The target, the bacterial phosphocarrier protein HPr: MIRKTIVIVNTLGMHARPATMIVKAATKYRSDFRLIKGDTEINGKSIMGVMTLAAEFGSELELVADGVDEEFLINEISELFASKFGEE

The starting minibinder, 89 residues long: MSAEERANRFLVRFIREKLPRRLGTEEERERFFEEFDRRYGPAGFSVPPDGDTALFFEITAEVVAELAPDLAPEARALAAEYKEAVRRR

Structure prediction before any mutation:
Amino acid sequence: MIRKTIVIVNTLGMHARPATMIVKAATKYRSDFRLIKGDTEINGKSIMGVMTLAAEFGSELELVADGVDEEFLINEISELFASKFGEE
Amino acid sequence: MSAEERANRFLVRFIREKLPRRLGTEEERERFFEEFDRRYGPAGFSVPPDGDTALFFEITAEVVAELAPDLAPEARALAAEYKEAVRRR
Repeated sequence: MIRKTIVIVNTLGMHARPATMIVKAATKYRSDFRLIKGDTEINGKSIMGVMTLAAEFGSELELVADGVDEEFLINEISELFASKFGEE
Repeated sequence: MSAEERANRFLVRFIREKLPRRLGTEEERERFFEEFDRRYGPAGFSVPPDGDTALFFEITAEVVAELAPDLAPEARALAAEYKEAVRRR
């Protein structure tokens, strides 16, 4: 199990495009994947879950991966956030 | 109103605010998420990036019609309006 805290740095935050990119990336891996904001925890492989997470610019999220490929999953998701999902 | 503004209104005001209040319980929200993901997953991953949002909204309206039918007219209208705005781009 890996837990990693990231900060949302794309200006528009979590909307349909970033959410889709996260889920597409995460579903390639066998590990379980959760996203946590405050008291809210959602399945990181659920597009509706990720979309409803109300994560705006500057928000902190905790990424949790647990499984055989957990490190690869966390690394790829972290890169999506760091690259601002190709947005400004 | 642009397609982006329509998408943001649907996402923020309906999906993130009105819909969760209408579903009411964690169990109802989880059932909605499960049914949505069942329908969206295969279709959404095969749709071009420009189409992901329109499909997301259409499937949202379908699941709303099943699990929160009193909101179905609003969800269908929002999804249709967004799809038309994207088509015109």

The site was a largely helical face of HPr, with a hydrophobic patch of Ile47, Met48 and Met51 bordered by the more polar His15, Thr20, Lys24 and Ser46. The binder initially covered the patch with aromatic side chains from its second and third helices, while its Arg16 and Asp37 hydrogen-bonded to the target backbone. All structures here were modelled, so every effect on binding is a prediction rather than a measurement. Each design was built on and compared with the best so far, called the reference.

D37N/T60R lowered predicted affinity. Binder Asp37 had hydrogen-bonded to HPr Ser46 and the backbone of Ile47 and Met48, whereas binder Thr60 only grazed HPr Met48. The variant could not be placed reliably. A carboxylate probably suits those backbone amides better than asparagine does, although the bulky arginine may share the blame.

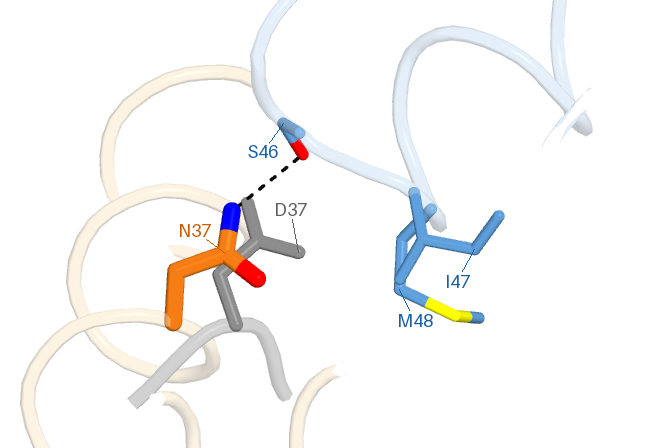
D37N beside HPr Ser46, Ile47 and Met48, with the old side chain gray, the new one orange and target residues blue. Throughout, dashed lines are the polar contacts of just the one model drawn; the discussion ignores those that don't recur across predictions.

With I15H/R16M, the modelled interface deteriorated, leaving no dependable binding mode. Binder Arg16 had hydrogen-bonded to the backbone of HPr Met14 and Met51, which a methionine side chain cannot reproduce. Histidine also added polarity where binder Ile15 had brushed HPr Met48 and Thr52.

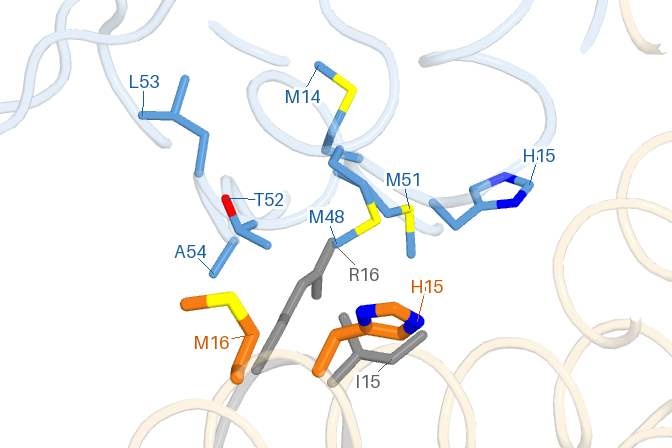
I15H/R16M near HPr Met14, Met48, Met51 and Thr52.

R16Y/V47Y was predicted to diminish binding, and its placement was again uncertain. Binder Val47, in a loop, had scarcely reached HPr Lys24, so losing the arginine's hydrogen bonds seems the likelier cause, though the two effects were not separated.

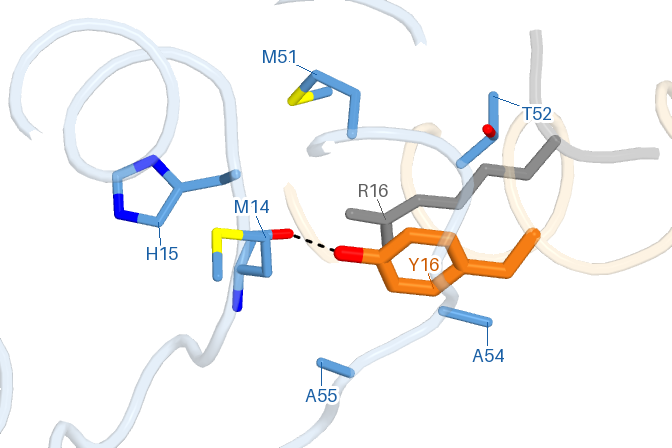
R16Y near HPr Met14, Met51 and Ala54.

L11N raised predicted affinity and became the reference. Leu11, in the binder's first helix, had rested against HPr His15 and Met51, while asparagine made no persistent contact. The binder shifted, however, bringing its Phe45 to HPr Lys24 through a backbone hydrogen bond and onto Ile47, and its Phe56 onto HPr Ala16. The benefit may have come from this reseating.

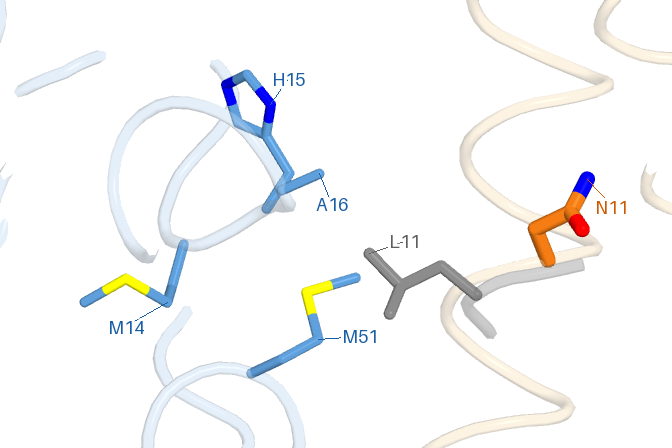
L11N beside HPr His15, Ala16 and Met51.

D52N improved the modelled interface and was kept. In the binder's third helix, aspartate had lacked a steady partner, but asparagine lay against HPr Ala16, Arg17 and Thr20. Some contacts elsewhere were lost. A neutral side chain may be easier to bury at this edge.

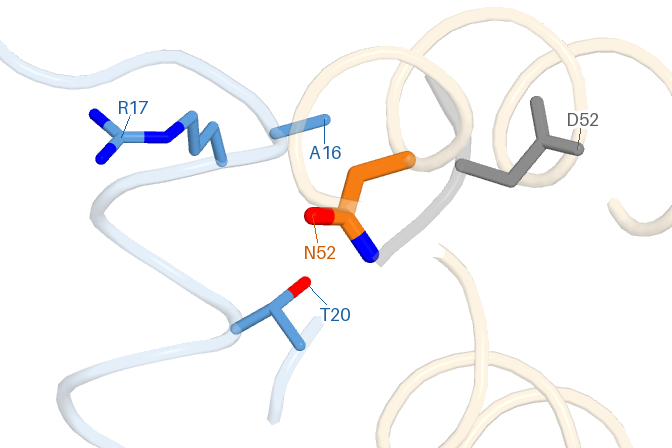
D52N with HPr Ala16, Arg17 and Thr20.

R9L/F33A was predicted to boost binding, and both substitutions were carried forward. Binder position 9 had no lasting contact before or after. At binder position 33, alanine still touched HPr Met48 but gave up Gly49 and Thr52. These contacts do not explain the gain.

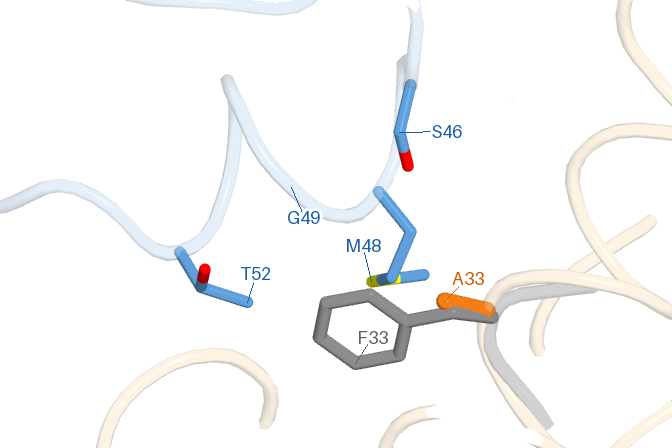
F33A facing HPr Met48, Gly49 and Thr52.

Predicted affinity was far lower with Y40L. Tyr40, in the binder's second helix, had packed against HPr Thr20 and Ile47 and hydrogen-bonded to the threonine. Leucine has neither the reach nor the hydroxyl, which plausibly explains why no convincing complex emerged.

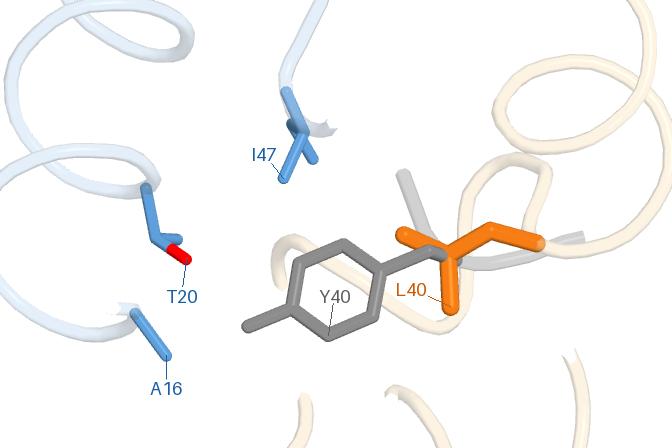
Y40L near HPr Ala16, Thr20 and Ile47.

G44M/T60H was predicted to be beneficial and became the reference. Where binder Gly44 had hardly met HPr Thr20, methionine packed against Thr20 and Lys24, with a backbone hydrogen bond to the lysine. Binder position 60 stayed at the fringe of HPr Met48. Filling space at 44 is the likelier explanation, but it was not isolated, and other contacts changed too, with binder Asn8 and Val12 engaging HPr His15.

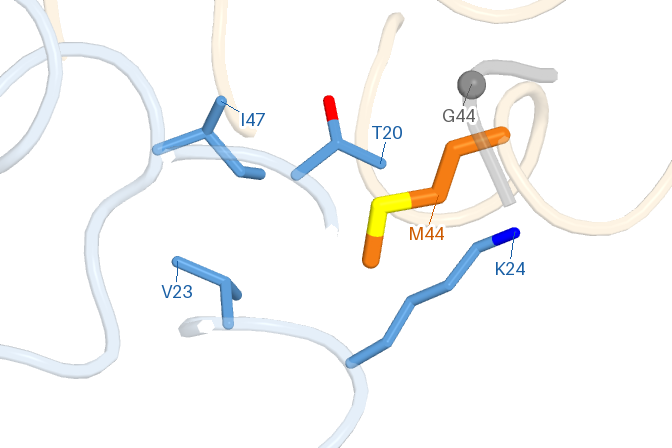
G44M among HPr Thr20, Val23, Lys24 and Ile47.

The modelled interface deteriorated with V12R/F56A. Binder Phe56 had spanned HPr Ala16, Ile47, Met48 and Met51, and alanine held none of them. Arginine at binder position 12 traded HPr His15 and Met51 for Glu56, while binder Arg16 lost its bonds to the target backbone. Both substitutions removed hydrophobic packing, so either could have contributed.

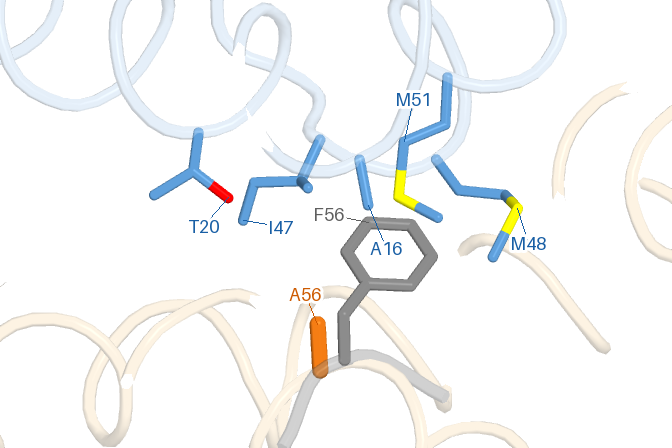
F56A opposite HPr Ala16, Ile47, Met48 and Met51.

I15F/D37L was predicted to be strongly deleterious, with no trustworthy arrangement of the two chains. Leucine cannot accept the hydrogen bonds that binder Asp37 made around HPr Ser46. Phenylalanine may also have crowded HPr Met48 and Met51, against which binder Ile15 now sat.

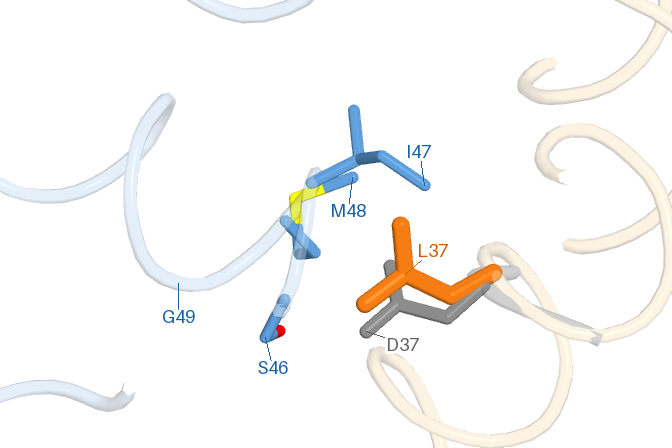
D37L, laid onto the reference pose, beside HPr Ser46, Ile47 and Met48.

E5D left predicted affinity essentially unchanged and was not adopted. Both acids, near the start of the binder's first helix, only skimmed HPr Leu12, so there was apparently little to gain or lose.

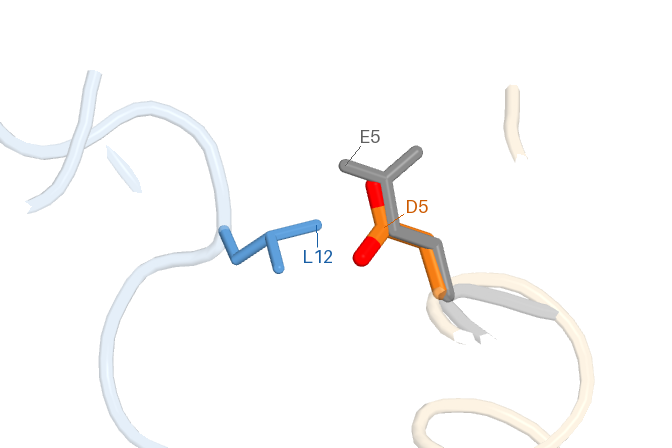
E5D next to HPr Leu12.

E5D/N11L gave higher predicted affinity and became the reference. Binder Asp5 now packed against HPr Leu12, but the restored Leu11 had no stable contact and some interactions elsewhere disappeared, leaving the mechanism unclear. Since E5D alone had been neutral, the result points to leucine, at least alongside Asp5. Asparagine had been favored earlier, so the preference at 11 seems to depend on the surrounding sequence.

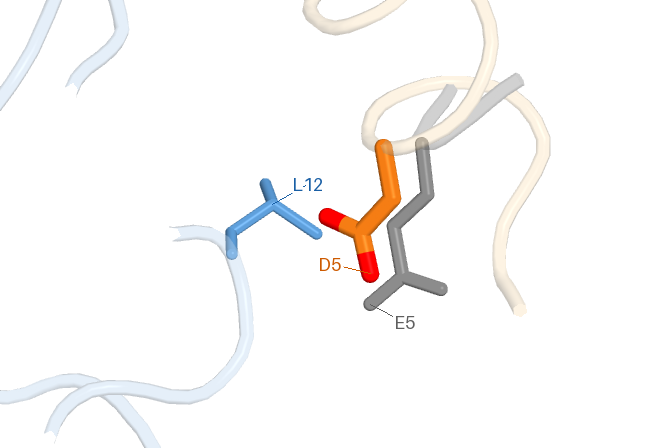
E5D, from the E5D/N11L design, next to HPr Leu12.

F32M/D37L sharply lowered predicted affinity, and the binder's position became unreliable. Binder Phe32 had by then only a glancing contact with HPr Met48, whereas Asp37 had kept its hydrogen bonds. The recurrence of a large loss with D37L implicates that substitution, without isolating it.

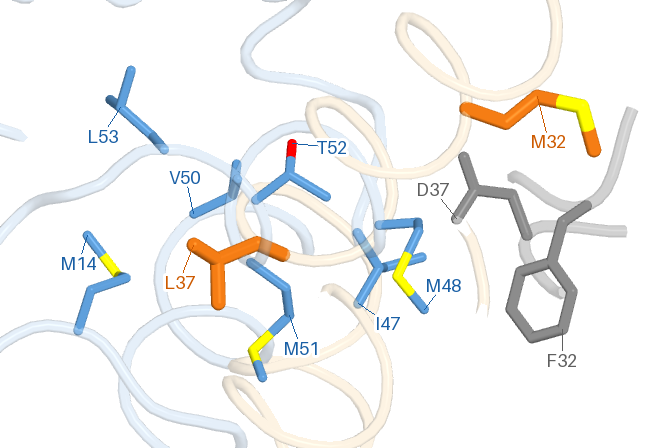
F32M/D37L, laid onto the reference pose, near HPr Ile47, Met48 and Met51.

Y40N/F45N was predicted to diminish binding greatly. Binder Asn40 still met HPr Ile47 but lost both the packing and the hydrogen bond with Thr20. Binder Asn45 scarcely reached HPr Lys24, where phenylalanine had packed, and binder Asn52 lost a hydrogen bond to that lysine. The small amides apparently could not cover the surface the rings had occupied.

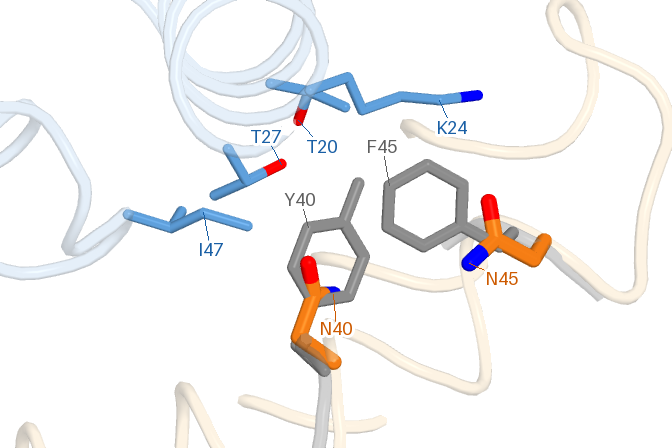
Y40N/F45N with HPr Thr20, Lys24, Thr27 and Ile47.

With F32E/F36A, the modelled interface deteriorated severely, and no credible docking remained. Binder Phe36 had covered HPr Ile47 and Met48, with binder Phe32 at the margin. Removing that cover and placing a charge beside the hydrophobic patch could both have been costly.

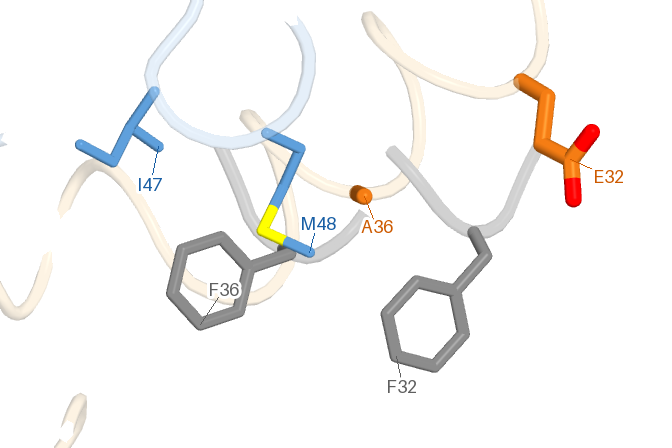
F32E/F36A beside HPr Ile47 and Met48.

I15Y was predicted to be deleterious. The binder's tyrosine retained isoleucine's contacts with HPr Met48 and Met51 and added packing and a hydrogen bond to Thr52. The contacts do not account for the loss, though accommodating a larger, partly polar ring may have carried a cost.

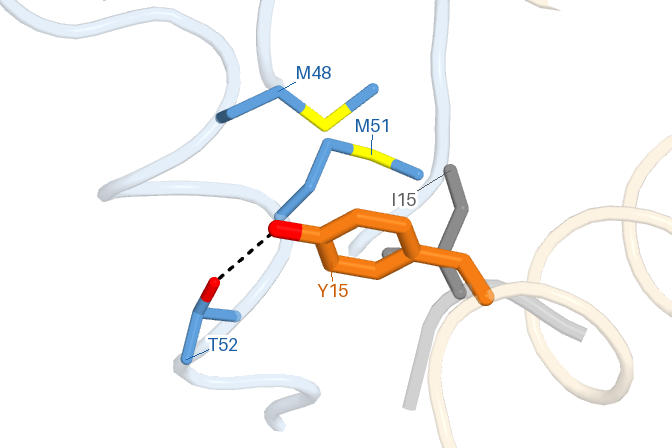
I15Y against HPr Met48, Met51 and Thr52.

N52W was predicted to be neutral, so the reference stood. Binder Asn52 had touched HPr Thr20 and hydrogen-bonded to Lys24, while tryptophan lay across Thr20, Met21 and Lys24. Broader packing may have offset the missing bond.

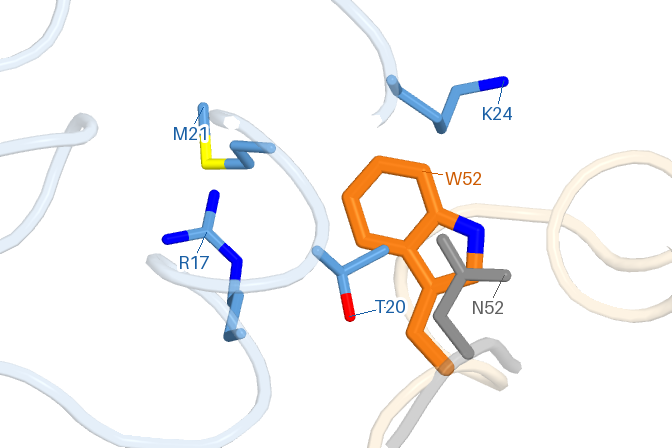
N52W near HPr Arg17, Thr20, Met21 and Lys24.

R31A/H60F made no appreciable difference to predicted affinity and was not kept. Binder position 31 had no regular partner in either form. Binder Phe60 settled against HPr Met48, but binder Arg16 came close to the like-charged HPr Lys37, perhaps cancelling any benefit.

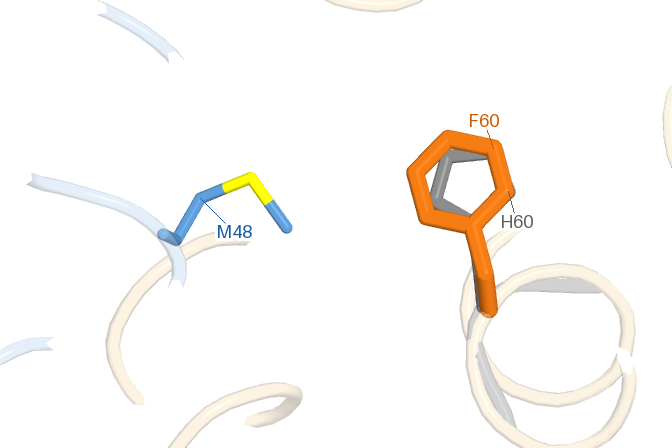
H60F beside HPr Met48.

The best design overall came from the E5D/N11L step and had far higher predicted affinity than the start, with a confidently modelled interface. Because position 11 had returned to leucine, its net substitutions were E5D/R9L/F33A/G44M/D52N/T60H.

Its sequence: MSAEDRANLFLVRFIREKLPRRLGTEEERERFAEEFDRRYGPAMFSVPPDGNTALFFEIHAEVVAELAPDLAPEARALAAEYKEAVRRR

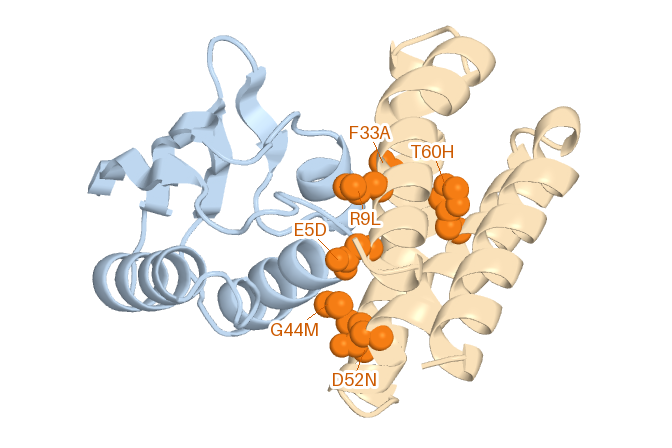
The final complex, with HPr pale blue, the binder pale orange and side chains that differ from the start as orange spheres.

Taken together, the predictions favor a binder that covers HPr Ile47, Met48 and Met51 with hydrophobic side chains, here Ile15, Phe36 and Phe56. Around that core, they favor binder Asp37 for HPr Ser46 and the adjacent backbone, and binder Tyr40 for both packing and hydrogen bonding at HPr Thr20. Binder Arg16, which ended in a salt bridge with HPr Glu56, also appears worth keeping. Toward HPr Thr20 and Lys24, the preferred binder residues were Met44, Phe45 and an uncharged side chain at 52, either asparagine or tryptophan.

Of these preferences, only those at 15, 40 and 52 rest on single substitutions. The predictions argue against replacing the binder's Asp37 or Arg16, shrinking its aromatics at 36, 40, 45 or 56, or putting a ring at 15, even one that adds contacts.